The target is a UxaA family hydrolase.

Target sequence: MPTHTREDAIELARAGLILLDPTDNCYVVTRDVNAGSVVDVGGDPWTVAVPLTPGHKIARRTIEPGEIVTKLAVPIGVATVPIARFEHIHLHNLTSQYIPTHERGDVPPESE

Starting minibinder sequence: PPNLTEEEMLVVMVAELKNLLGKKGYSLEEAMKKVDKAMPPYSPDFGEEEMAELWQQVLKILF

All structures and outcomes described here were predicted by computation, and none was measured in an experiment.

## Design 1

E7F/V12E/I61L ranked far lower than the starting design, which remained the incumbent. Originally, binder Glu7 lay against target Ala13, and Val12 grazed target Arg6. Binder Ile61 nestled among target Leu20, Val28 and Thr30, with its backbone hydrogen-bonded to target Lys71. The variant could not be placed reliably on the target, so its contacts offer no explanation.

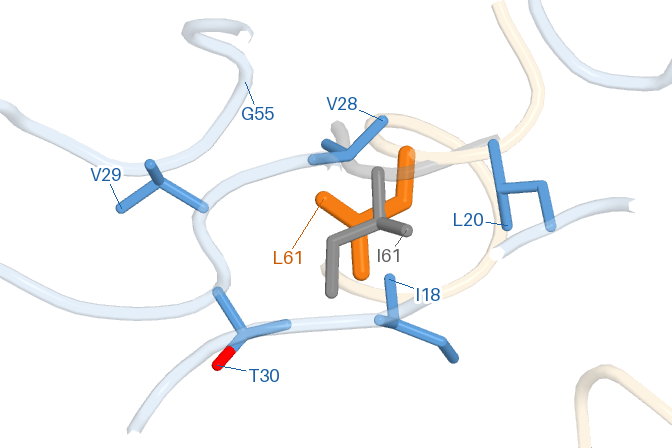
I61L near target Leu20, Val28 and Thr30, with the old side chain in gray, the new one in orange and target residues in blue. Dashes in these pictures mark polar contacts in a single prediction; the discussion ignores those that don't recur across predictions.

## Design 2

P44A/Q57T/I61V ranked far higher and became the incumbent. In binder helix 3, Thr57 settled against target Thr30, which Gln57 had only brushed, while Val61 kept the contacts of Ile61. Loop position 44 had no lasting target contact before or after. Compact, beta-branched side chains may suit the surface around target Thr30, although no mutation was tested alone.

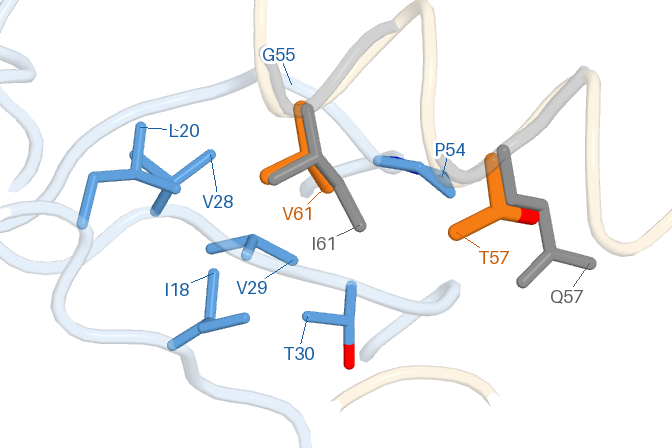
I61V and Q57T beside target Leu20, Val28 and Thr30.

## Design 3

With E7F/L10W/K18W, the design ranked far below the new incumbent. In binder helix 1, Glu7 had formed a salt bridge with target Arg31, and Leu10 had rested on target Thr30. Binder Lys18 had hydrogen-bonded to the backbone of target Leu20 while lying along Leu72. Bulky aromatics may have disrupted this arrangement, but no dependable pose emerged.

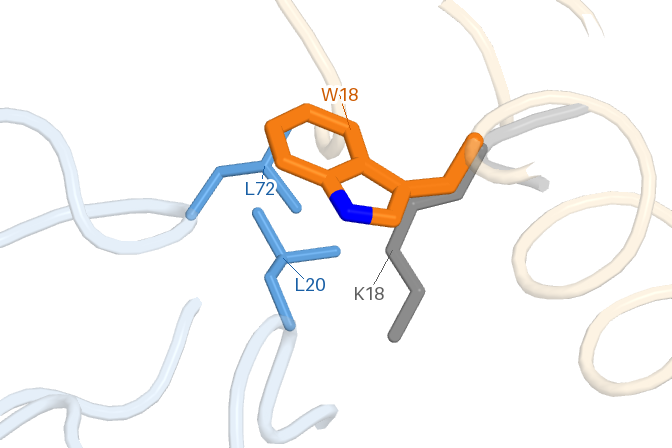
K18W laid onto the incumbent's pose, near target Leu20 and Leu72.

## Design 4

E7R/V11A/V12G ranked far lower. Binder Arg7 put a positive charge where glutamate had paired with target Arg31, and Ala11 shortened a side chain that had met target Ala9 and Ile10. Glycine, introduced at binder position 12, also tends to loosen helices. These remain possible causes only, since the predicted complex was uncertain.

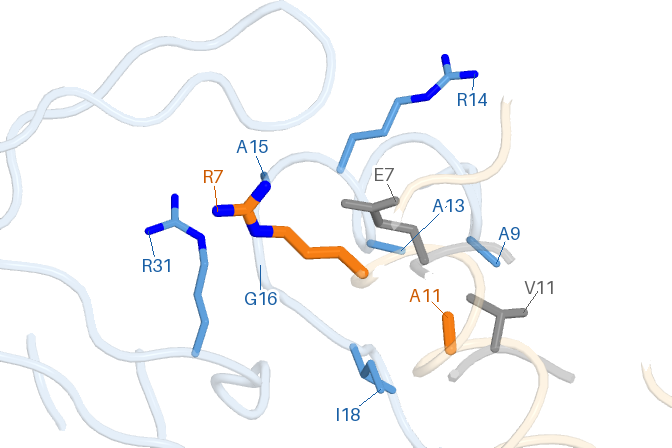
E7R and V11A with target Ala9, Ala13, Arg14 and Arg31.

## Design 5

The combination E8K/V14I/K60R/F63N ranked much lower. In the incumbent, binder Glu8, Val14 and Lys60 leaned on target Ile10, Ile18 and Pro54, respectively, while the terminal Phe63 skimmed target Lys71. No trustworthy pose was obtained, and the charge reversal cannot be separated from the other changes.

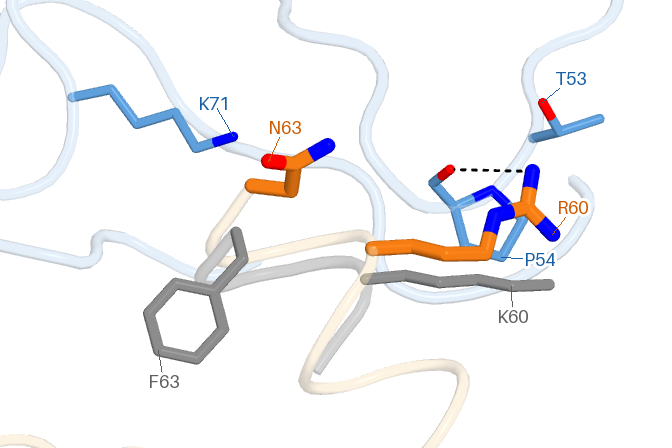
K60R and F63N near target Thr53, Pro54 and Lys71.

## Design 6

E8K/V61A/L62S/F63L fell far below the incumbent in rank. Binder Val61 and Leu62 had both covered target Leu20, with Val61 also reaching target Val28 and Thr30. Alanine and serine offer less nonpolar surface to that patch, a plausible cost, though the variant's placement was too uncertain to confirm it.

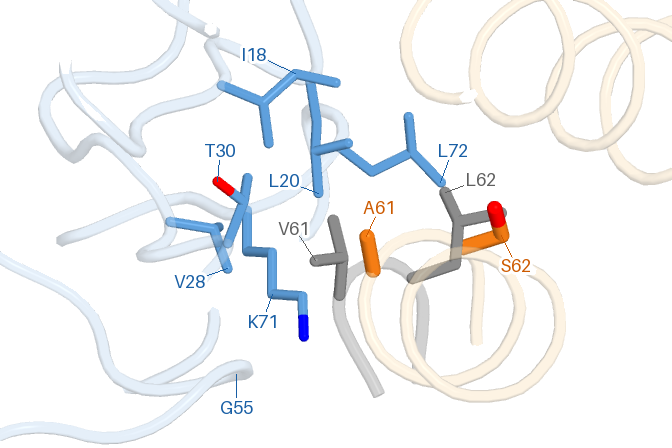
V61A and L62S laid onto the incumbent's pose, with target Leu20, Val28 and Thr30.

## Design 7

A far lower rank followed L4P/E8I/T57S/V61A. Binder Leu4 had only grazed target Arg6, whereas Glu8 had contacted target Ile10, and both Thr57 and Val61 had met target Thr30. Losing the branched side chains in helix 3 may have loosened the fit, but there was no reliable complex to inspect.

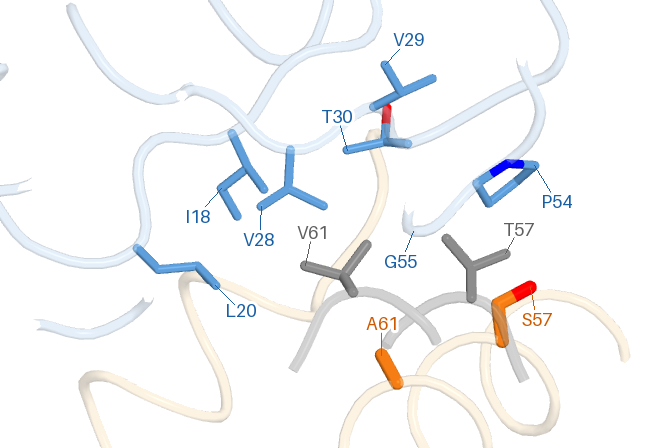
V61A and T57S laid onto the incumbent's pose, near target Val28, Thr30 and Pro54.

## Design 8

L10V/V11H/K18A/K60R ranked far lower, and the binder shifted. Its Val10 still met target Thr30, but His11 lay against target Ile18 instead of Ala9 and Ile10. Binder Ala18, which has no side-chain amine, lost the hydrogen bond to target Leu20 and scarcely reached Leu72, while binder Arg60 made only glancing contacts. Binder Glu7 and Glu8 also came away from target Arg14 and Ile10, suggesting that helix 1 was poorly seated.

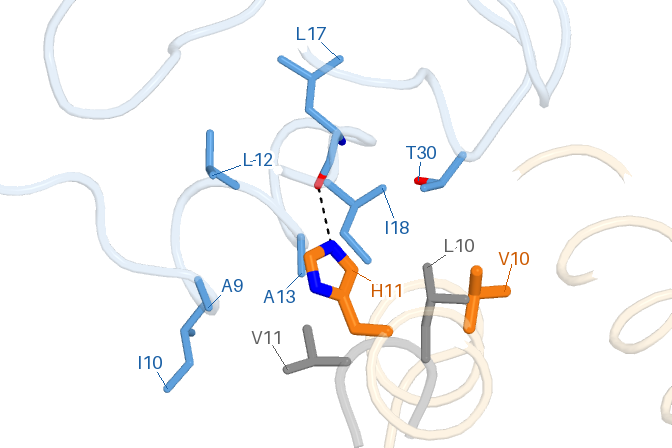
V11H and L10V with target Ala9, Ile10, Ile18 and Thr30.

## Design 9

The design carrying L4F/K18L/K60R/L62Y ranked much lower and had no credible pose. Leucine cannot donate the side-chain hydrogen bond that binder Lys18 had made to target Leu20. Tyrosine might also crowd the spot where binder Leu62 had met that same residue, but both explanations are inferences.

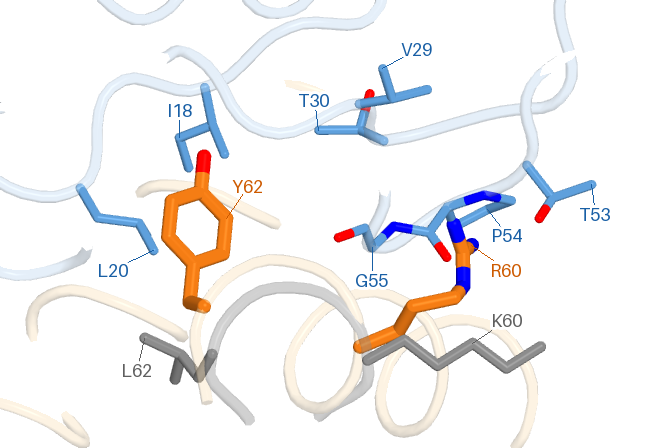
K60R and L62Y laid onto the incumbent's pose, near target Leu20 and Pro54.

## Design 10

E7F/L10M/V14I ranked far lower. Binder Phe7 stayed against target Ala13 but lost the contact with Arg14 and the salt bridge to Arg31. Binder Met10 retained target Thr30, Ile14 met target Leu20 in place of Ile18, and Val11 lost touch with target Ile10. An acidic side chain probably suits the neighborhood of these arginines better than an aromatic ring, though the altered packing could also matter.

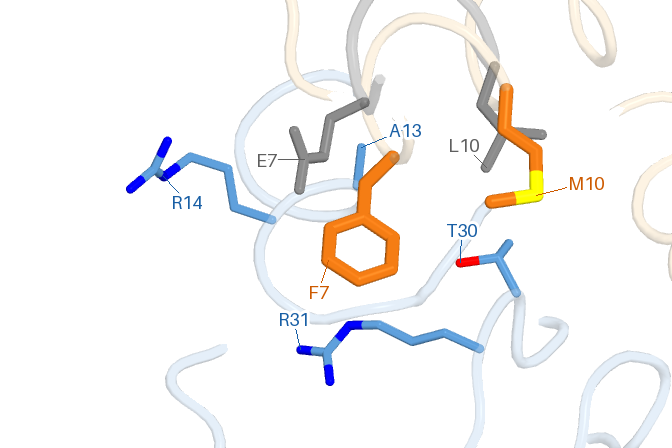
E7F and L10M beside target Ala13, Arg14, Thr30 and Arg31.

## Design 11

Introducing E8R/V11L/V14A lowered the rank sharply. In a shifted pose, binder Arg8 had no stable partner, Leu11 moved to target Ile18 and Leu20, and Ala14 only brushed target Leu72. New contacts appeared, including binder Leu4 with target Ile10, but binder Lys18 lost its hydrogen bond and Val61 left target Thr30. The valines at binder positions 11 and 14 may be sized to keep helix 1 in register.

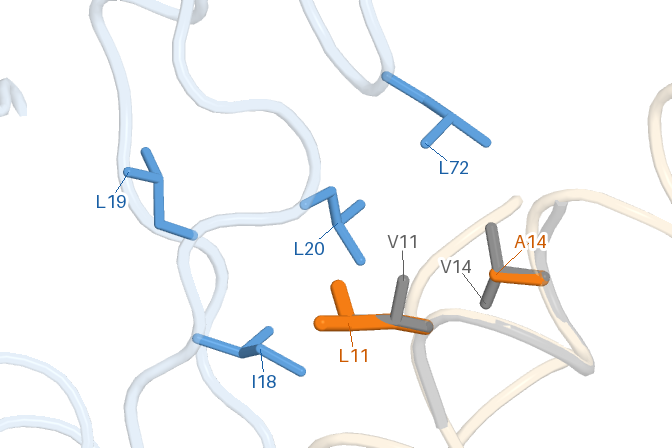
V11L and V14A near target Ile18, Leu20 and Leu72, with the old binder laid onto the new pose.

## Design 12

N19Y/D36N/P40A/L62M ranked higher, and all four mutations were carried forward. Binder positions 19, 36 and 40 made no persistent target contact in either design. Binder Met62 traded leucine's firm contact with target Leu20 for light touches on Leu20, Lys71 and Leu72, and binder Val61 also lost target Leu20. Meanwhile, binder Lys18 gained a salt bridge with target Asp21. That pairing may explain the improvement, but it cannot be traced to one mutation.

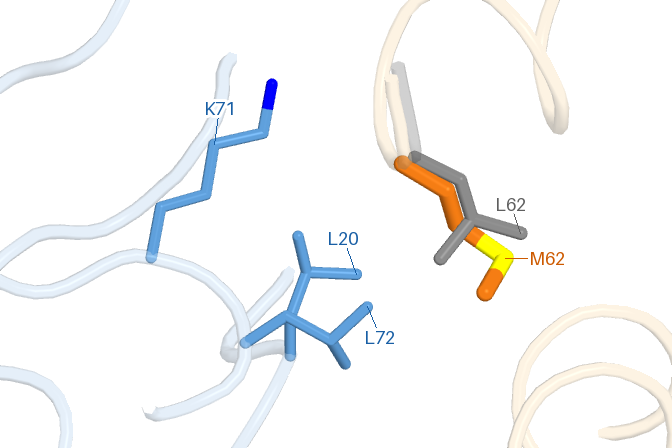
L62M with target Leu20, Lys71 and Leu72.

## Design 13

E7D/K18E/F63W ranked lower than the updated incumbent. Binder Asp7 kept target Ala13 and Arg14 and paired with Arg31. Binder Trp63 lay along target Val107, Pro108 and Pro109, hydrogen-bonding to the Val107 backbone. However, binder Glu18 lost lysine's hydrogen bond and salt bridge and brought a negative charge near target Asp21, while Val11 lost target Ile10. These costs plausibly outweighed the added contacts.

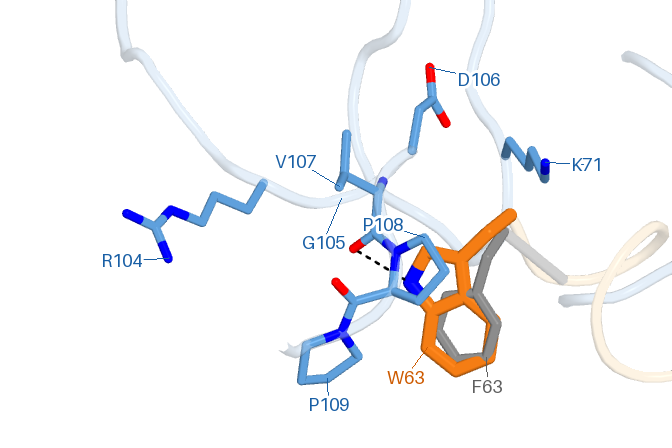
F63W near target Val107, Pro108 and Pro109, with the old binder laid onto the new pose.

## Design 14

With E7M/V61P/M62R, the rank was far lower. The binder adopted a different pose, in which none of the mutated residues steadily engaged the target. Its Val61 had sat among target Ile18, Val28 and Thr30 and made a backbone hydrogen bond to Lys71. Proline may have distorted this end of helix 3, although the other mutations could share the blame.

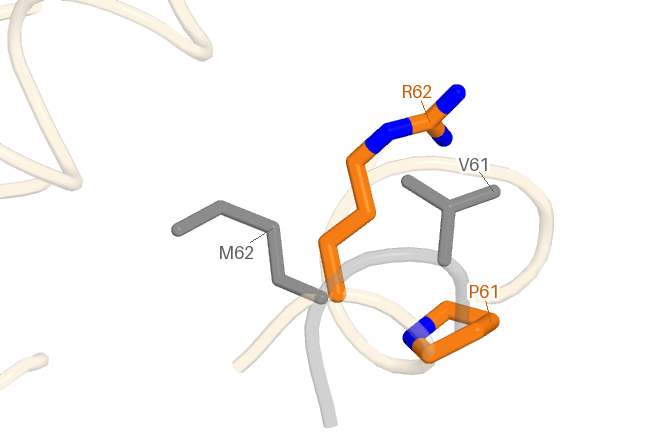
V61P and M62R, with the old binder laid onto the new pose and no target residue close enough to draw.

## Design 15

V11G/V14A/T57I ranked far lower. Binder Gly11 gave up target Ala9 and Ile10, Ala14 still met target Ile18, and Ile57 merely skimmed target Thr30 and Pro54. As the pose shifted, binder Glu7 left target Ala13 and Arg14 for Arg31, binder Glu8 reached target Arg14, and Leu10 lost target Thr30. The new contacts apparently did not make up for the lost nonpolar packing.

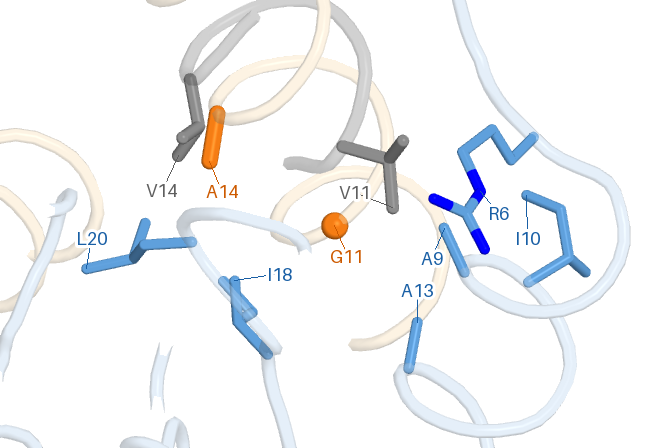
V11G and V14A with target Ala9, Ile10, Ala13 and Ile18.

## Design 16

N3P/L4F/F63H ranked higher and replaced the incumbent. Binder His63 made a backbone hydrogen bond to target Lys71, which Phe63 had only grazed. Loop positions 3 and 4 had no sustained target contact before or after. Better anchoring of the binder's C terminus is a reasonable explanation, though an indirect effect of the N-terminal mutations remains possible.

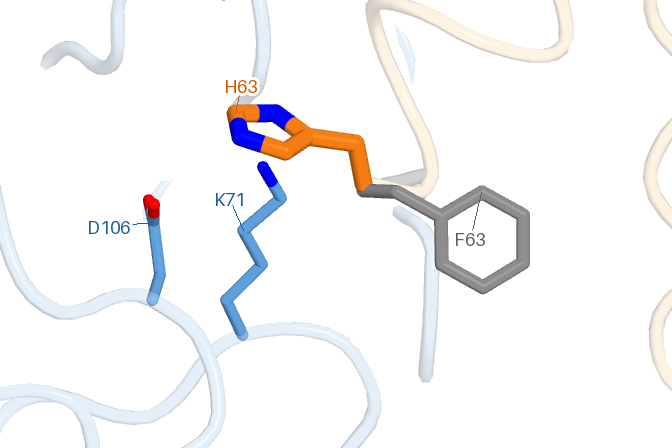
F63H near target Lys71 and Asp106.

## Design 17

The set V11A/V14A/K18R/M62F ranked far lower and yielded no convincing placement. The alanines trimmed binder side chains that had covered target Ala9, Ile10 and Ile18. Arginine replaced the lysine paired with target Asp21, and phenylalanine replaced the lightly engaged Met62. Reduced helix 1 packing would fit the earlier results, but was not isolated here.

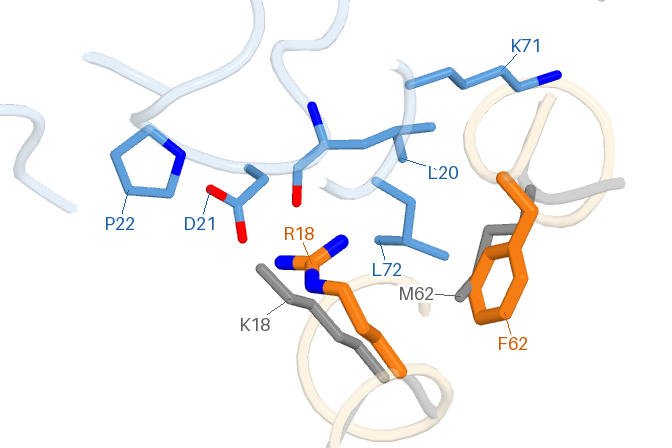
K18R and M62F laid onto the incumbent's pose, with target Leu20, Asp21, Lys71 and Leu72.

## Design 18

E7D/K18R/V61I/H63L ranked lower, leaving the incumbent in place. Binder Asp7 added a salt bridge to target Arg31, Arg18 preserved lysine's interactions, and Ile61 added contact with target Leu20. Against that, binder Leu63 lost the hydrogen bond to target Lys71, and Thr57 parted from target Thr30. These losses near the binder's C terminus may have counted for more than the gains.

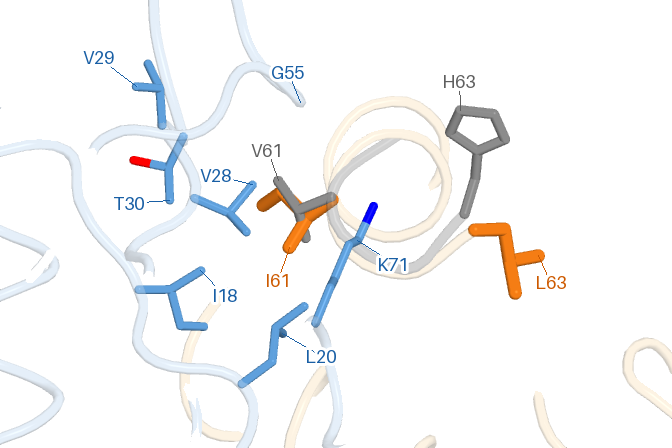
V61I and H63L beside target Leu20, Val28, Thr30 and Lys71.

## The resulting binder

Design 16 was the best overall, ranking far higher than the start with a confidently predicted interface. It carried N3P/L4F/N19Y/D36N/P40A/P44A/Q57T/I61V/L62M/F63H.

Final sequence: PPPFTEEEMLVVMVAELKYLLGKKGYSLEEAMKKVNKAMAPYSADFGEEEMAELWQTVLKVMH

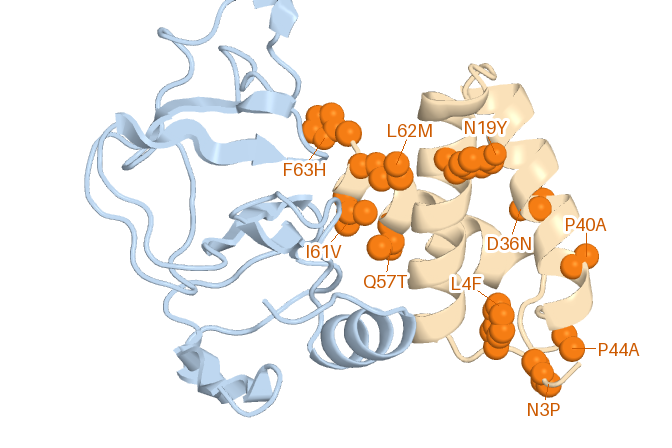
The final complex, with the target in pale blue, the binder in pale orange and side chains that differ from the start as orange spheres.

The predictions favor a binder that engages this target through helix 1 and the end of helix 3, though each preference is inferred from mutations made in groups. On helix 1, they favor nonpolar side chains of the original size: Leu10 against target Thr30, Val11 against target Ala9 and Ile10, Val12 against target Arg6, and Val14 against target Ile18. Charged binder residues flank this strip, with Glu7 by target Ala13 and Arg14, Glu8 by target Ile10, and a positive Lys18 that reaches both target Asp21 and the Leu20 backbone.

At the binder's other end, the predictions favor compact, branched side chains, with Thr57 on target Thr30 and Val61 among target Ile18, Val28 and Thr30. The backbones of binder Val61 and His63 are best left able to hydrogen-bond to target Lys71. The changes to avoid, judging by predicted rank, are resizing binder positions 11 and 14, removing the acid at 7 or 8, neutralizing or reversing the charge at 18, and placing alanine or proline at 61.